# Designing a minibinder against leucine-rich melanocyte differentiation-associated protein

Target sequence: MAGSESKVVVNETQVSYIGQDCKEIPEFLGRKFGHLAKRLDLSFNLLSSSECSVLNISKSASEAFTQSAAALITLGSLEGLKEFSSLEELILDNNLLGNDLLLPKLPHLHTLTLNKNQITELESLLDHLAEVLPSLEYLSLLGNQACPNELVSLDKDEDDYQRYRYFVLYKLPNLKFLDTRKVSKKEHKEAMERGAFMKVMKPNDSKIID

Starting binder sequence: MKKKIRLVKVIKRSMRETRQEIKDILDDGSGEDAFAIPHAERDIVMLNIRKKRVQREIEEDKRRLGL

The predicted pose of the binder on its target:
């Protein structure tokens, strides 16, 4: 009804649907462009990885849990991406994606950016990405709390960021670029030797100071 | 205000490092990593926007404090 489909920008195999306040992948994007798109930009939307489970009386619930039973959480908002079987690049910057985001298998995807989302923990996310994105070579997590660089929290030092890089590379050993920086042979070697022991500590109270 | 000033320095450093990465990709000449250049360029644009916003906030703080 509104002109939302008219806001799609298409250039050959590049499809952009930026800043349209969508909470899930619009059905028409996959229908019209899923077969041809190699790059999809969905930045600056309201995509989240939550779906409300039915919270009426979870019987083992505490009183606090019962009080929140009416909350709706959207999970699987990215399932529509399975229509994009040829996708090589996916831009999801500036959305509301959390630790439980789920992607379908995208066997040709070499680039994923998740800048400025709501990711706070890495291990399960990286395990998922390794499973569903076998061709991934470029990952960016800049602006998420899980990325412990000075752009996120001035309290983090260079050692915190280096440990984070080793852990990511241990989980995703085929990366060529992480957070816009090329991964050196030295980093790959260190990640294979030390990365399993470099779990990122959960940030307690770190904030970007505005 | 001191933390905002440090943040601007961090942003400027990140922008310089990203520009250097692009230069390194171009100097290599193989073309193998050229796919990363548009993403680095986008990051520089976004960092610059953030830098300008923080610089404006610093100037506002100075006015409130009579500096």
């Amino acid at each position: 009804m509104a002109g939302s489909e008219s806001k799609v920008v298409v250039n050959e195999t590049q499809v952009s649907y930026i800043g349209q306040d969508c909470k899930e992948i619009p059905e028409f994007l996959g229908r019209k462009f899923g077969h041809l798109a190699k790059r999809l930009d969905l930045s600056f939307n309201l995509l989240s990885s939550s779906e409300c489970s039915v919270l009426n009386i979870s019987k083992s619930a505490s009183e606090a849990f019962t009080q929140s039973a009416a909350a709706l959480i959207t999970l699987g908002s990215l399932e529509g991406l399975k229509e994009f079987s040829s996708l090589e690049e996916l831009i999801l910057d500036n959305n509301l994606l959390g630790n439980d985001l789920l992607l379908p298998k995208l066997p040709h995807l070499h680039t994923l950016t998740l800048n400025k989302n709501q990711i706070t923990e890495l291990e399960s996310l990286l395990d998922h990405l390794a499973e569903v994105l076998p061709s991934l070579e470029y990952l960016s997590l800049l602006g998420n709390q899980a990325c412990p660089n000075e752009l996120v929290s001035l309290d983090k030092d260079e050692d915190d960021y280096q440990r984070y890089r080793y852990f990511v590379l241990y989980k995703l050993p085929n990366l060529k670029f992480l957070d816009t920086r090329k991964v050196s042979k030295k980093e790959h070697k260190e990640a294979m030797e030390r990365g399993a022991f470099m779990k990122v500590m959960k940030p307690n109270d770190s904030k970007i100071i505005d | 205000m001191k933390k905002k000033i440090r943040l601007v320095k961090v942003i400027k450093r990140s922008m310089r490092e990203t520009r250097q990465e692009i230069k390194d990709i171009l100097d290599d000449g193989s073309g193998e990593d050229a796919f990363a250049i548009p993403h680095a360029e986008r990051d520089i644009v976004m960092l610059n926007i953030r830098k300008k916003r923080v610089q404006r906030e610093i100037e506002e703080d100075k006015r409130r404090l009579g500096l």

All structures and outcomes were computed rather than measured, with each effect judged by comparing the scores of predicted interfaces.

## The second helix and the connecting loop

The binder change F35W was inferior by the score to the starting design, which remained the reference. In the second helix, F35 had rested against target H110, Y138 and F177. The variant could not be placed reliably on the target, so crowding by the larger ring was only a possible explanation.

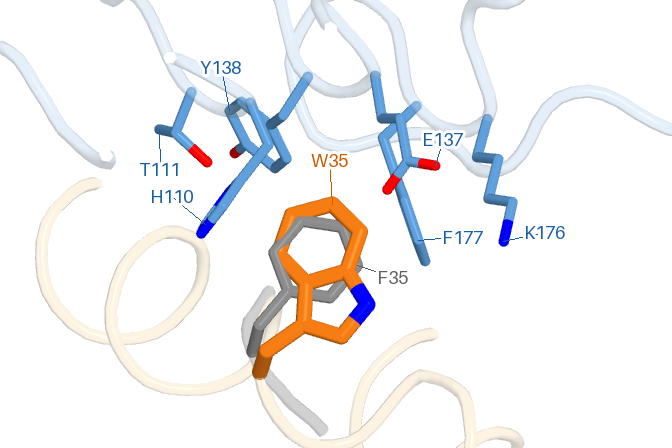
F35W near target H110, Y138 and F177, with the old side chain in gray, the new one in orange and target residues in blue. Throughout, dashed lines are the polar contacts of just the one model drawn; the discussion ignores those that don't recur across predictions.

K23Q/D43E was predicted to stabilize the complex greatly and became the reference. Position 23, in the first helix, made no lasting target contact in either form. In the second helix, E43 kept the contact with target T180 and also reached L142, while binder H39 gained target I91. Glutamate's extra methylene probably supplied useful reach, although neither change was tested alone.

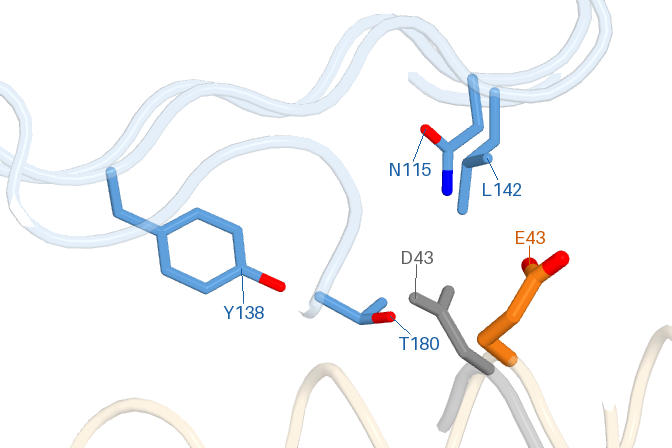
D43E beside target L142 and T180.

R6W/D33W scored as far inferior and was dropped. Binder W6 still touched target L154 but lost arginine's hydrogen bond to its backbone. In the binder's loop, D33 had formed salt bridges with target K176 and K182, whereas W33 merely lay against those lysines and F177. Either loss of polar pairing could have contributed.

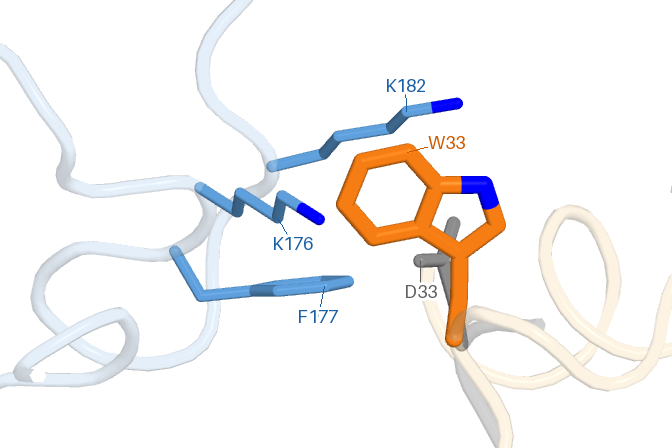
D33W among target K176, F177 and K182.

With E57L, the score was essentially unchanged, and the reference stood. Neither side chain at this position, late in the second helix, engaged the target consistently, which probably explained why removing the charge mattered little.

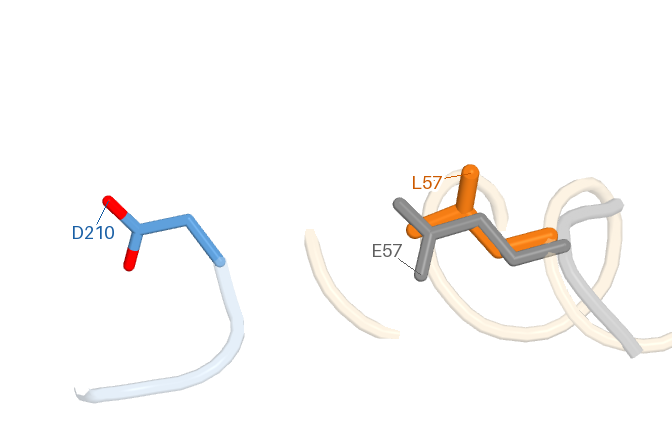
E57L shown with target D210.

## The first helix

E17I/E21W was predicted to destabilize the complex severely and was not kept. Binder E17 had formed a salt bridge with target R181, while I17 found no regular partner. Binder W21 lay against target T180 and R181 but lacked E21's hydrogen bond to the K182 backbone. Hydrophobic side chains seemed poor substitutes for acids beside this basic stretch, though the two effects were not separated.

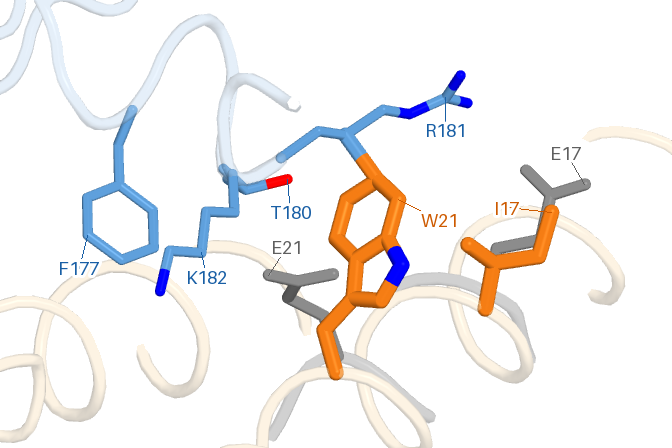
E17I and E21W near target T180, R181 and K182.

T18I scored about level with the reference and was not adopted. Both side chains only grazed target T180, and binder E21 lost its contact with target R181. The threonine hydroxyl appeared dispensable.

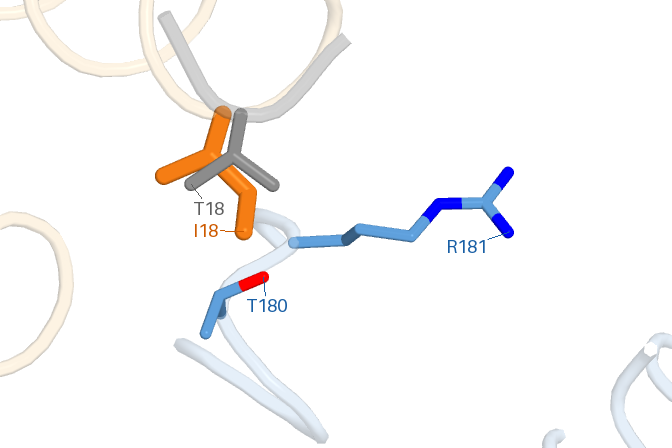
T18I beside target T180 and R181.

The R6N/I11Y variant was far inferior by the score and was discarded. In the reference, R6 had hydrogen-bonded to the backbone of target L154, and I11 had brushed target L151. No dependable binding arrangement emerged for the variant, so its contacts could not show whether the shorter asparagine or the bulkier tyrosine was responsible.

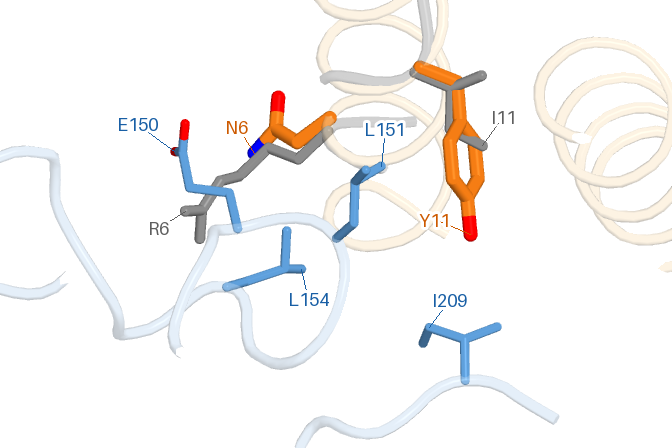
R6N and I11Y, laid onto the earlier design's pose, near target E150, L151 and L154.

## Sites along both helices

For R42Y, a large destabilization was predicted, and arginine was retained. From the second helix, R42 had formed salt bridges with target D41 and D93 and a hydrogen bond with S43. Tyrosine only skimmed target F44 and D93, and binder H39 lost target I91. The cost may have come from the missing charge or from the poor fit of a rigid ring.

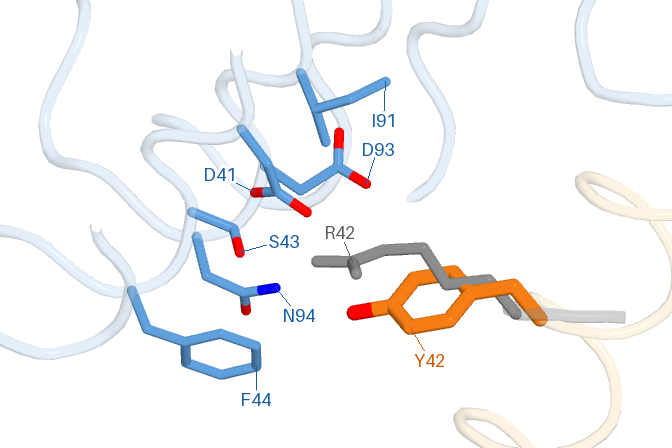
R42Y with target D41, S43, F44 and D93.

R6E/E17M was inferior to the reference by the score and was set aside. Binder E6 stayed against target L154 without the backbone hydrogen bond, and uncharged M17 gave up the salt bridge to target R181. Every variant altering R6 or E17 had fared poorly, but neither position was ever changed alone.

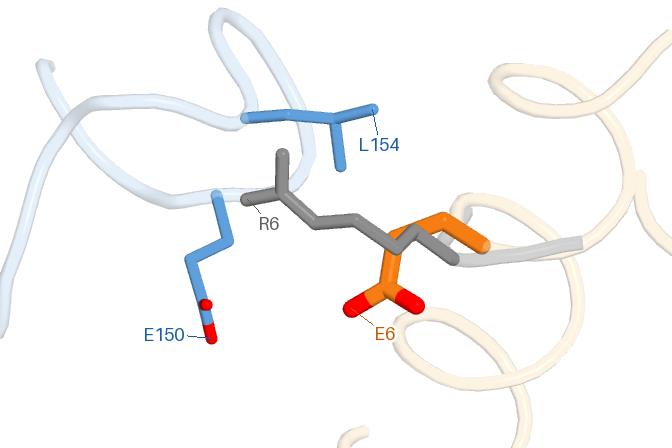
R6E near target E150 and L154.

L7W/R53Y was predicted to destabilize the complex, leaving the reference in place. In the first helix, L7 had scarcely reached target L154, whereas W7 covered L151, V152 and L154. Binder position 53, in the second helix, had no persistent contact before or after. The broader contact did not explain the decline.

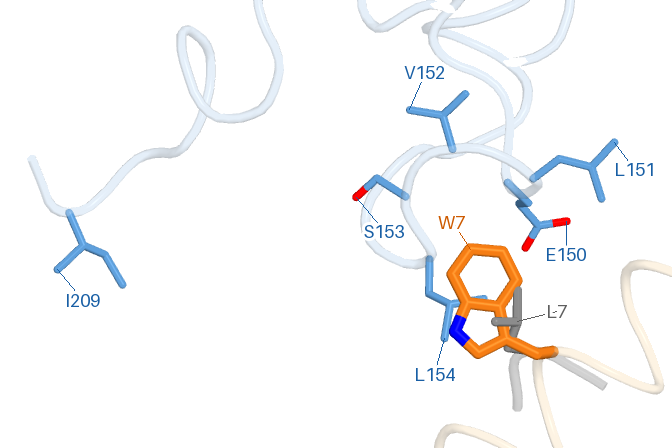
L7W alongside target L151, V152 and L154.

I25Q made no appreciable difference to the score and was not carried forward. Glutamine leaned on target F177 as isoleucine had, suggesting that this first-helix contact did not require a strictly hydrophobic side chain.

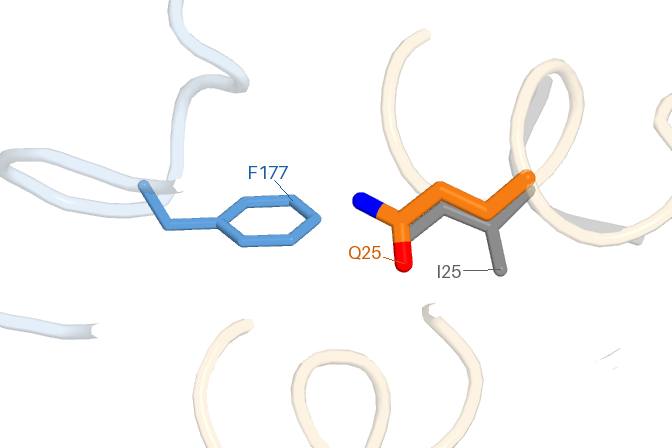
I25Q next to target F177.

The predicted effect of T18D was neutral, so threonine stayed. Aspartate turned a marginal contact with target T180 into a hydrogen bond, while binder H39 lost target I91. These shifts may have offset each other, or, as T18I also suggested, side chains of modest size here simply mattered little.

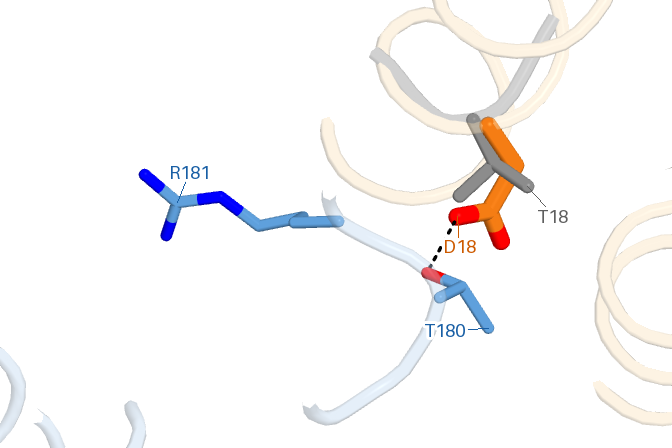
T18D with target T180 and R181.

## The contact face of the second helix

By the score, A36Y was inferior, and it was rejected. Tyrosine touched the same target residues as alanine, Y138 and F177, but neighbouring binder F35 exchanged target F177 for H110. A small residue at position 36 probably left room for the surrounding rings to sit together.

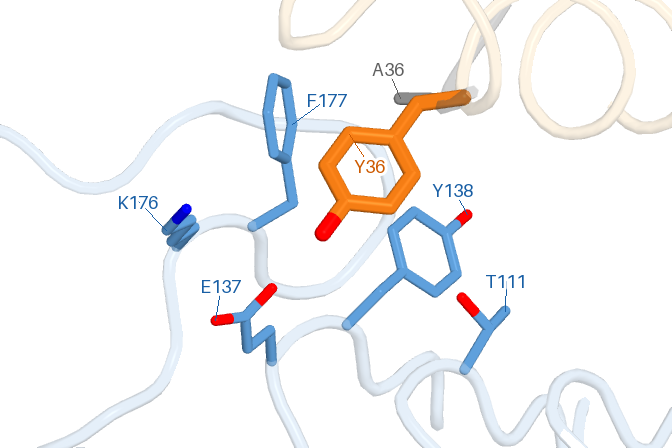
A36Y beside target Y138 and F177.

F35I was predicted to destabilize the complex strongly and was not retained. The reference's F35 lay against target Y138 and F177, while isoleucine made only glancing contact with target H110. Binder D33 also lost its salt bridge to target K176. Together with F35W, this suggested a site better matched to a phenyl ring than to a branched chain or a larger indole.

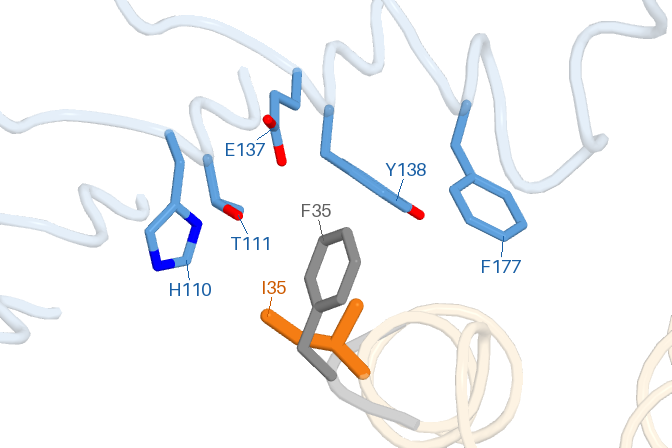
F35I near target H110, Y138 and F177.

A40I was superior by the score and joined K23Q/D43E in the new reference. Alanine had hardly reached target T180, whereas isoleucine settled against both F177 and T180. Binder F35 meanwhile gained target H110 and lost Y138. The branched hydrophobic side chain probably filled space that a methyl group had left open.

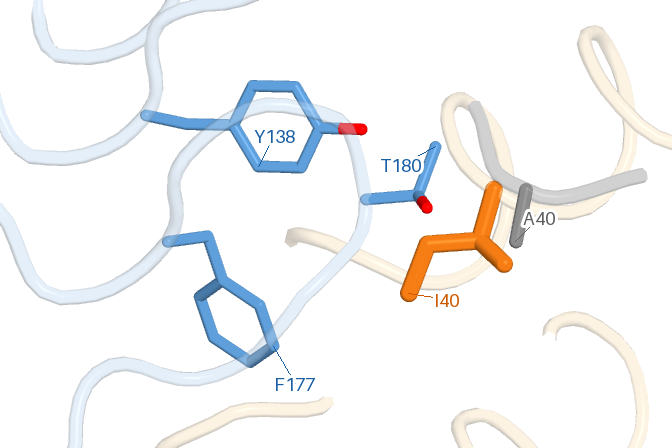
A40I with target Y138, F177 and T180.

Against this reference, T18W/I40M scored as inferior and was dropped. From the first helix, W18 contacted target L142, L151 and T180 and hydrogen-bonded to T180, but M40 lost target F177. Binder E32 gained a salt bridge to target K176, and F35 regained target Y138. However, binder E43 came close to the like-charged target D93, and R42 lost its bridge to target D41. The losses and repulsion may have outweighed the gains, with neither change separately accountable.

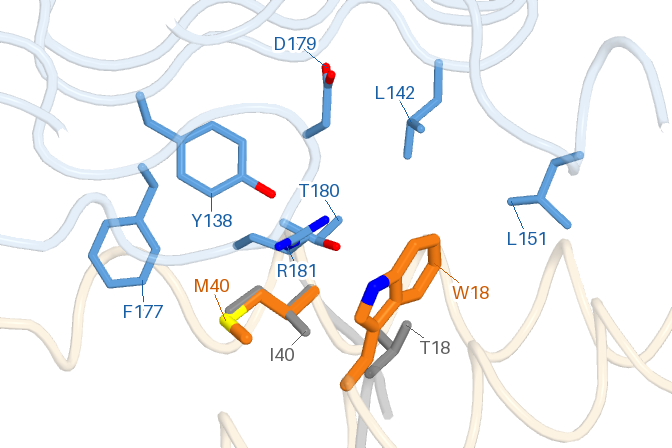
T18W and I40M among target L142, L151, F177 and T180.

M46A left predicted stability about the same, and the reference was kept. Methionine had rested on target F44, while alanine only brushed target K116. Binder R42 gained target I91 but lost its polar bonds to D41, S43 and D93. That exchange carried no clear net cost, suggesting that lost salt bridges alone did not explain the R42Y result.

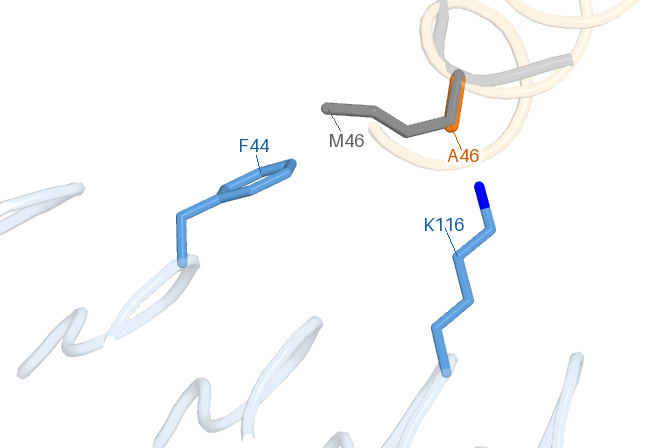
M46A near target F44 and K116.

## The complete interface

The best design carried K23Q/D43E/A40I. It was far superior to the start by the score, and its interface was predicted with confidence.

Final binder sequence: MKKKIRLVKVIKRSMRETRQEIQDILDDGSGEDAFAIPHIEREIVMLNIRKKRVQREIEEDKRRLGL

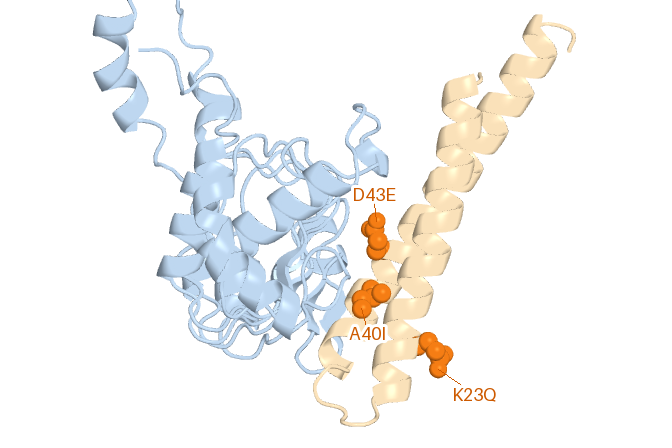
The final complex, with the target in pale blue, the binder in pale orange and side chains that differ from the start as orange spheres.

The predictions favored a closely fitted second helix: phenylalanine at binder position 35 and a small residue at 36 around target Y138 and F177, and isoleucine at 40 against target F177 and T180. Glutamate at 43, reaching target L142, was probably helpful, although it arrived with K23Q. Flexible, positive arginine was preferred to tyrosine at 42, facing target D41 and D93.

They also favored keeping binder acids E17, E21 and D33 near target K176, R181 and K182, along with binder R6, though this evidence came only from paired changes. Binder V10, R13, L47 and R50 engaged the target's E150–L151 segment, and binder H39 hydrogen-bonded to target E89, but none was varied. Positions 18, 25, 46 and 57 tolerated the single changes tried.

The predictions argued against replacing polar anchors with hydrophobic residues and against adding aromatic bulk. Every variant that introduced tryptophan or tyrosine scored as inferior, even when the new ring touched more of the target.